# Side-chain replacements in a minibinder against an Alicyclobacillus nucleotidyltransferase

A binder to this site on a nucleotidyltransferase family protein from Alicyclobacillus faced a mixed chemical problem: an exposed, largely hydrophobic helix lay beside strands and loops bearing acidic and other polar groups. All structures and effects on binding described here were computed rather than measured.

Target sequence: MRKVSPNEVLLMSEFMHSERAEVHALLDQLPVGDVLKVKRFCEALIAGRVQADCGVSHRGLNQASIRALKPQILDIARRYHATDIRIFGSVARDEADSFSDVDLLVRFDKDVSLFELVGLQEDLGDLLGCPVHVTTECSLRPEIRASVLSEAIPL

Starting binder: SSAKEKFERFFRDLVEFLQLLYGYPGEISPEFRRELYEIVERMREEGPEELRRQIEALLYALEYSRDPREVRRALWDLVRALYRVLLAQ

Predicted starting complex, target first:
Amino acid sequence: MRKVSPNEVLLMSEFMHSERAEVHALLDQLPVGDVLKVKRFCEALIAGRVQADCGVSHRGLNQASIRALKPQILDIARRYHATDIRIFGSVARDEADSFSDVDLLVRFDKDVSLFELVGLQEDLGDLLGCPVHVTTECSLRPEIRASVLSEAIPL
Amino acid sequence: SSAKEKFERFFRDLVEFLQLLYGYPGEISPEFRRELYEIVERMREEGPEELRRQIEALLYALEYSRDPREVRRALWDLVRALYRVLLAQ
């Protein structure tokens, strides 16, 4: 992370204060039982016991945790006519962290709409519990195509 | 309806920006940030009210975040939220 100036620290503090105020306002509108559920969820997050929206372990996002869901990924991909599924990006480079997305390279056996593309990403995202971005060789920007193809690894 | 057509145009534009951010997140150019910001600002005024949170999060990330992953994630959240609105039609 690059060095942060005092002015940037102040701006980040203001953003975090605004978000905290919004959370407090939401909590004030909830019944006590729901507030207690939120409290338990926060405690679990702090303790590292919750896999947020991710189907992978709290140890983070890596090749092994994605491959553990390979049959389910292939089932979803088949419904969208997507084949030849490969992992690229930070997961393929073993550089992924809890803030990372899953980047998948696929081949479609037929033309698909942008709506269908996002549907695939949504269904995979629900399965994996984290953002999933799907692309094809021809959709890759020319300047990165060779690099992505060289690092891409099969499920 | 006219609202649905407008939301579908926003969806196409946002997905195109999302596809440009895939793979190797380097610095996002000032031109890219400005163009995306303008579209999202229009969406704040003309788009589905239920997306206000995701819209504000992306606008904040575009203005204040130097981490392209934060912009990419905020954009992804907005795209999937709009997708769900359109799917419910």

The 89-residue starting minibinder met the target through its helices 1 and 4. Each mutant was made from the running best, initially this design, and compared with it.

## 1. F11M+R73F

Binder F11, in helix 1, rested on target F115 and V118. Binder R73, in helix 4, contacted target F99 and P131, hydrogen-bonded to the F99 backbone and paired with D101. F11M+R73F was predicted to be a far weaker binder and was discarded. It had no reliable bound arrangement. Phenylalanine cannot supply arginine's polar interactions, but neither replacement was tested alone.

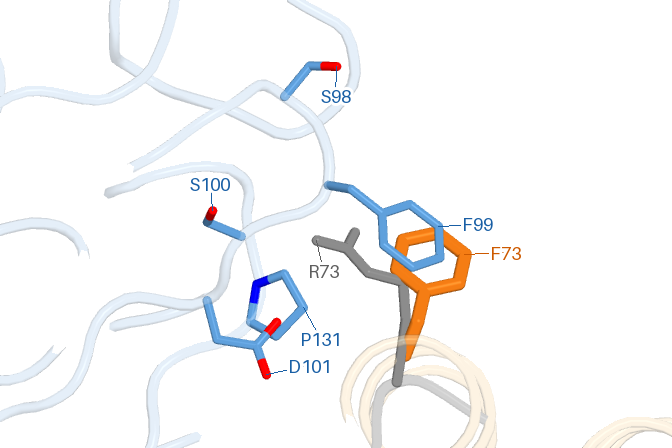
R73F overlaid on the earlier pose, with the old side chain gray, the new one orange, and target F99, D101 and P131 blue. In every panel, a dashed line is a polar contact in that particular model; the description keeps to bonds found in a majority of the models.

## 2. Y60G+L87Y

Binder Y60, in helix 3, grazed target M12, while binder L87, in helix 4, lay against target F115. Per the model, Y60G+L87Y severely impaired recognition, and it was dropped. The complex could not be placed with confidence. Glycine may have destabilized its helix, or tyrosine may have fitted poorly against the target.

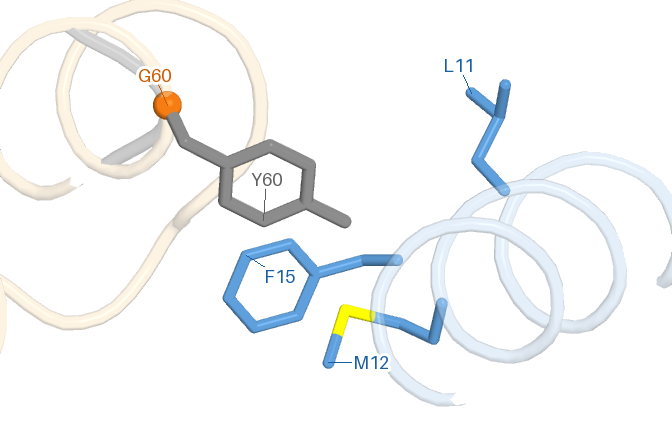
Y60G overlaid on the earlier pose, beside target L11, M12 and F15.

## 3. L20F+Y83P

Binder L20, in helix 1, lightly touched target R141, and binder Y83, in helix 4, covered target F115, V118, G119 and E122. On this prediction, L20F+Y83P would make binding far weaker, so the starting design stood. No dependable pose emerged. Proline removes the broad aromatic surface and tends to break helices, a plausible cause that this pair did not isolate.

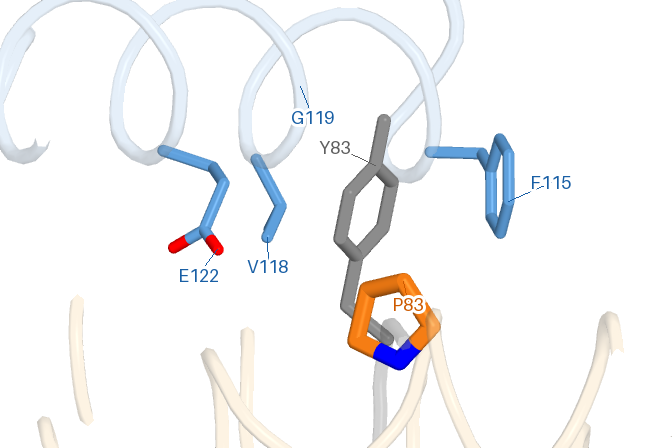
Y83P overlaid on the earlier pose, beside target F115, V118, G119 and E122.

## 4. L87F

Binder L87 contacted target F115 from near the end of helix 4. The computed effect of L87F was strongly detrimental, and it was rejected. With no trustworthy pose, contacts could not explain the loss, although a rigid ring may have been harder to accommodate than leucine.

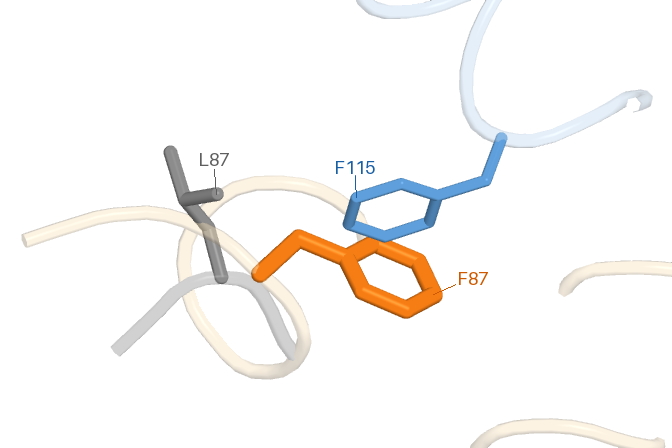
L87F overlaid on the earlier pose, beside target F115.

## 5. Y22F

Binder Y22, in helix 1, leaned on target T135. Y22F was modelled as a much weaker binder and was not kept. Its position on the target was unresolved. Because only a hydroxyl was removed, the result suggested that this position needed a group capable of hydrogen bonding.

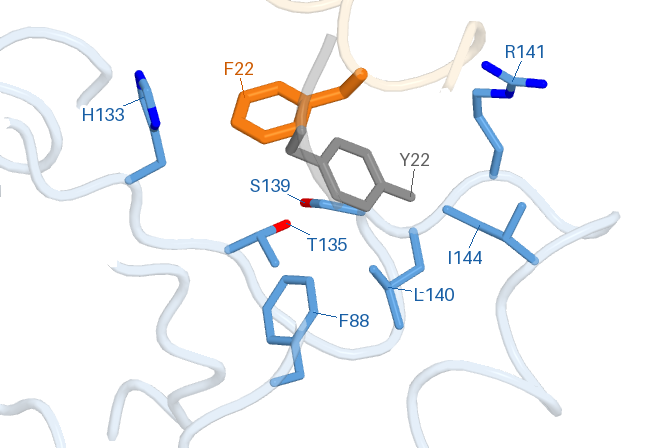
Y22F overlaid on the earlier pose, near target H133, T135, S139 and R141.

## 6. R80W

Binder R80, in helix 4, formed salt bridges with target E122 and D126. Per the model, R80W greatly impaired recognition, leaving the running best unchanged. No convincing complex was obtained. A bulky, uncharged indole was presumably a poor partner for two carboxylates.

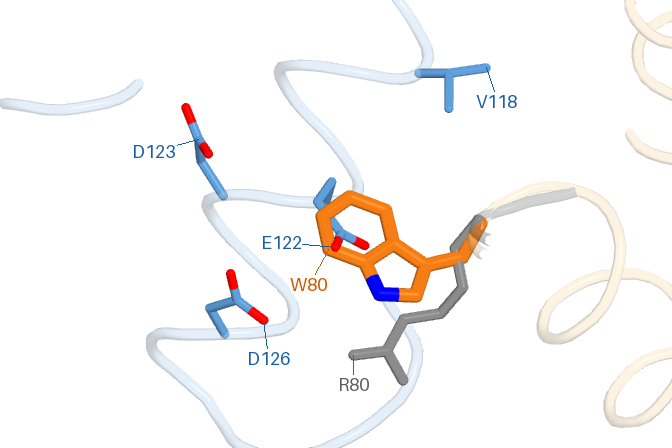
R80W overlaid on the earlier pose, near target V118, E122, D123 and D126.

## 7. V15Y+R72Q

Binder V15, in helix 1, sat against target L114 and V118. Binder R72, in helix 4, bridged target D101 and D103 and contacted H133. On this prediction, V15Y+R72Q would weaken binding greatly, and it was set aside.

The new tyrosine additionally reached target L117, but the glutamine only brushed D101 and H133. Binder F11 gained target L114, while binder V79 and L87 lost their hydrophobic contacts. Either crowding by tyrosine or the missing charge could have been responsible.

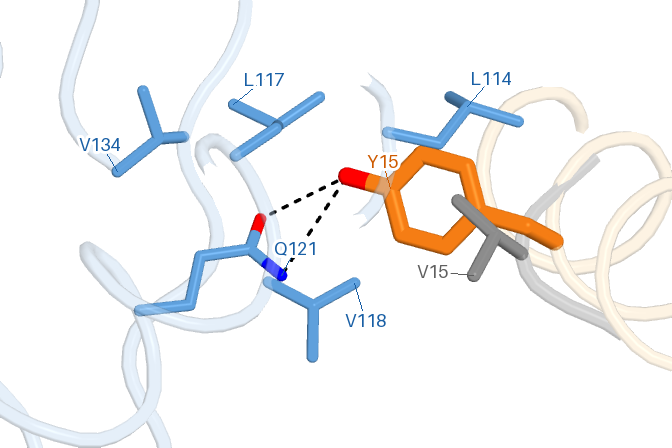
V15Y with target L114, L117 and V118.

## 8. R80K

Binder R80, which paired with target E122 and D126, was replaced by another cation. The predicted effect of R80K was detrimental, and arginine stayed. Lysine still touched target E122 but made neither salt bridge, although binder W76 gained contact with target V118. Arginine's reach and broad guanidinium group therefore seemed to matter beyond charge alone.

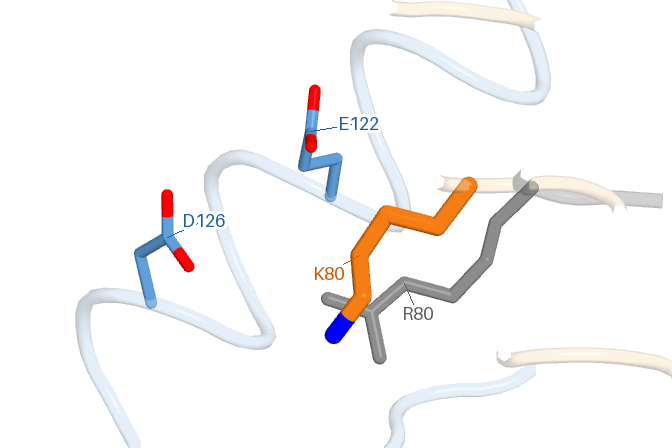
R80K with target E122 and D126.

## 9. F11L+L18V

In binder helix 1, F11 contacted target F115 and V118, and binder L18 skimmed target Q121 and H133. F11L+L18V was computed to be a far weaker binder and was discarded.

The new leucine touched target L114 and F115 but not V118, and the valine only grazed H133. Binder E8 gained target F115, whereas binder V15 lost target V118 and binder L87 lost target F115. The smaller side chains may have disturbed hydrophobic packing, though their contributions were inseparable.

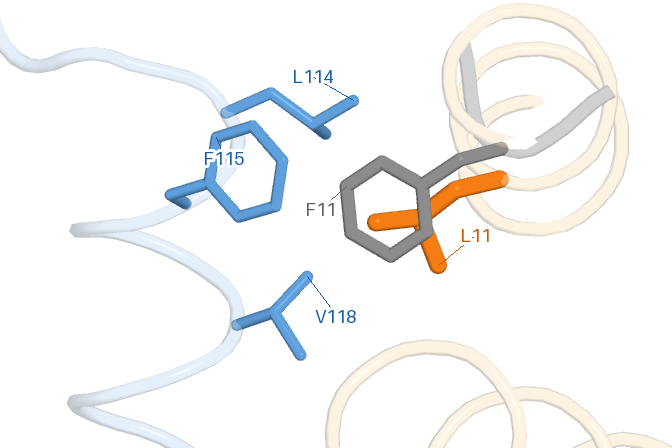
F11L with target L114, F115 and V118.

## 10. L20E

Binder L20 made only glancing contact with target R141. Per the model, L20E enhanced recognition, and this mutant became the running best.

The glutamate also scarcely touched R141. Elsewhere, binder Y22 gained a hydrogen bond to target D101 as binder R72 lost its bridge to that residue, and binder R53 and A57 engaged target E22 and F15, respectively. An acid near arginine plausibly improved electrostatic complementarity, although the direct contact did not establish this.

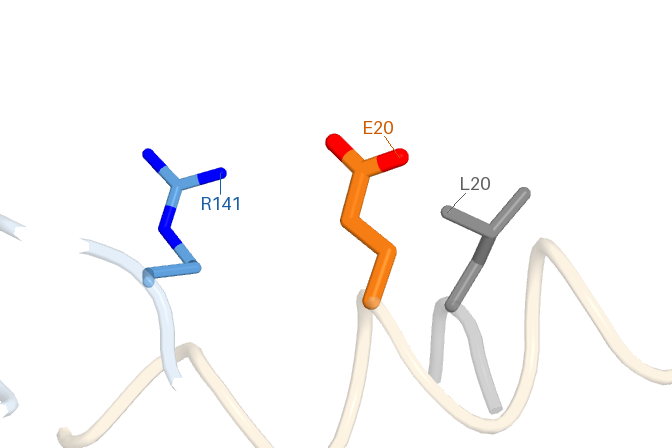
L20E with target R141.

## 11. G23Q+L87K

Binder G23, at the end of helix 1, was marginally in contact with target R141 and I144, while binder L87 rested on target F115. On this prediction, G23Q+L87K would make binding stronger, and both replacements were carried forward.

The glutamine hydrogen-bonded to the backbone of target S139 and R141 and lay against L140, R141 and I144. The lysine only skimmed target F115. Binder Y24 gained a hydrogen bond to target R141, while binder R69 and R80 lost some packing. Anchoring the target loop was the likeliest benefit, but neither replacement was isolated.

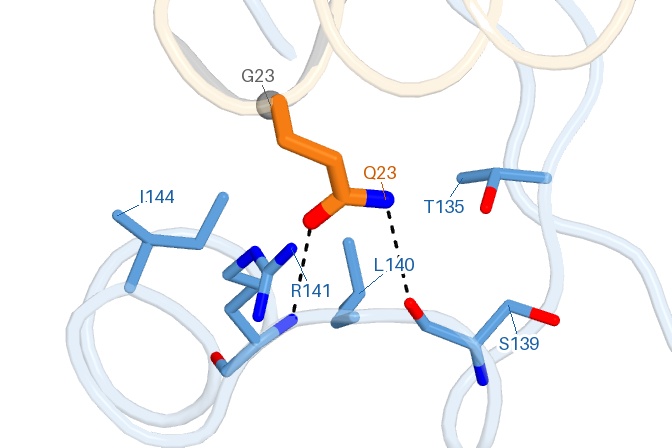
G23Q with target S139, L140, R141 and I144.

## 12. P48G+R53D

In the running best, neither binder P48, in a loop, nor binder R53, in helix 3, touched the target consistently. The computed effect of P48G+R53D was roughly neutral, and it was not adopted. Neither new residue made a lasting contact, which probably explained why even a charge reversal was tolerated.

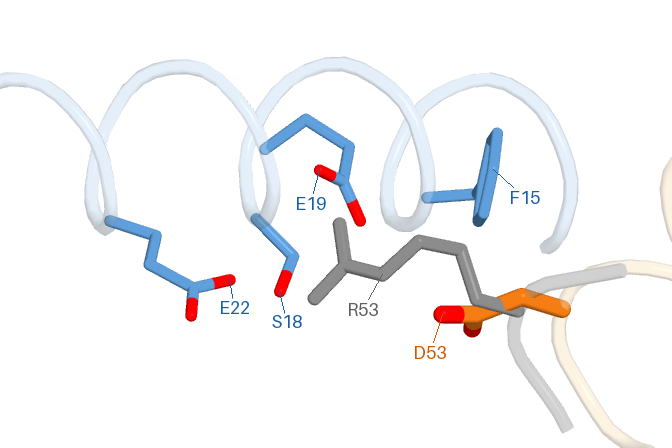
R53D with target F15, S18, E19 and E22.

## 13. Y22N

Binder Y22 now lay against target D101 and H133. Y22N was predicted to be about as effective a binder, and tyrosine was retained. Asparagine contacted target H133 and hydrogen-bonded to it. Together with Y22F, this suggested that polarity mattered more than the ring, although the two were tested in different backgrounds.

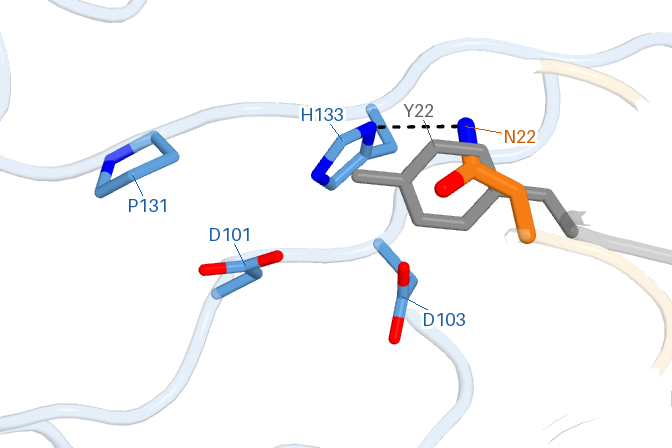
Y22N with target D101, D103, P131 and H133.

## 14. R53N

Binder R53, lacking a persistent target partner, was next replaced alone. Per the model, R53N left recognition essentially intact, and the running best stood. Asparagine likewise found no stable partner, consistent with a peripheral position. Binder R73 lost its salt bridge to target D101 without evident cost.

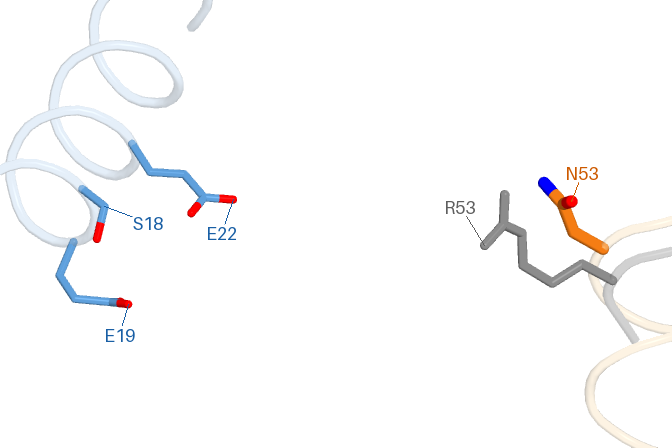
R53N with target S18, E19 and E22.

## 15. L18Y

Binder L18, in helix 1, had no sustained target contact at this stage. On this prediction, L18Y would strengthen binding, and it entered the running best.

Tyrosine only brushed target Q121, V132 and H133. However, new hydrogen bonds joined binder Q19 to target H133 and binder R73 to the backbone of target S100. The benefit may thus have been indirect, with the larger residue settling nearby polar groups.

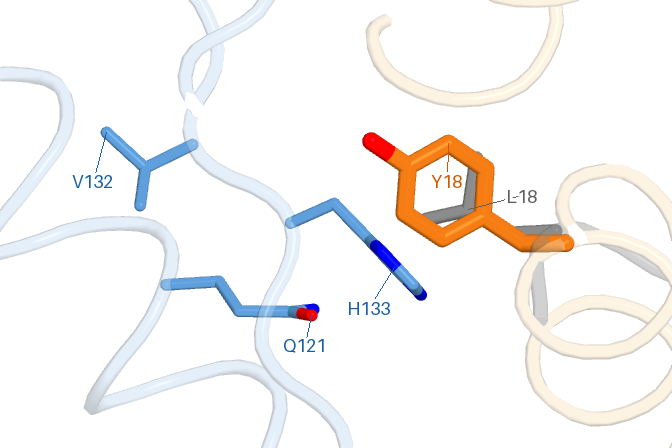
L18Y with target Q121, V132 and H133.

## 16. Y64H

Binder Y64, in helix 3, grazed target E8. The modelled effect of Y64H was approximately neutral, and it was not retained. Histidine made no consistent contact, suggesting that the original one had contributed little.

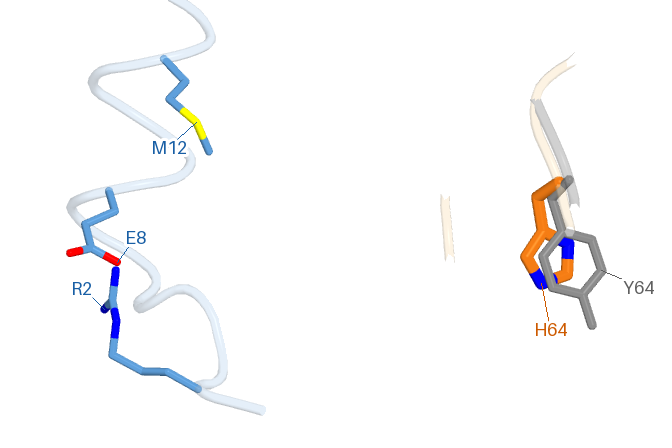
Y64H with target R2, E8 and M12.

## The final design and the preferences of the site

The best design overall carried L18Y+L20E+G23Q+L87K and was predicted to bind far better than the start.

Final binder: SSAKEKFERFFRDLVEFYQELYQYPGEISPEFRRELYEIVERMREEGPEELRRQIEALLYALEYSRDPREVRRALWDLVRALYRVLKAQ

In its confidently modelled complex, binder E20 formed a salt bridge with target R141, and binder K87 lay against target F115. Binder helix 3 also met target M12, F15, E19 and E22.

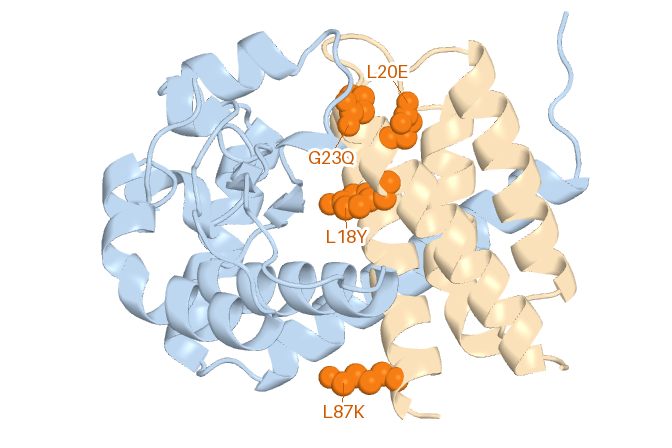
The final complex, with the target pale blue, the binder pale orange and side chains differing from the start as orange spheres.

The predictions favored a hydrophobic center in which binder F11, V15, W76, V79 and Y83 covered the target helix around L114, F115 and V118. Around it, binder arginines met target acids: R69 paired with D97, R72 and R73 with D101, and R84 with E122. These assignments rested on modelled contacts and, for some positions, paired replacements. Along binder helix 1, the favored residues were tyrosine at 18, an acid at 20, a hydrogen-bonding side chain at 22 and, introduced together with K87, a glutamine at 23 that reached the target backbone.

The predictions disfavored phenylalanine at binder positions 22 and 87, and lysine or tryptophan in place of R80, although that arginine's salt bridges were absent from the final complex. Paired replacements also cautioned against shrinking binder F11, enlarging V15, neutralizing R72 or R73, and placing glycine at 60 or proline at 83. Binder positions 48, 53 and 64 tolerated the replacements tried but offered no predicted gain.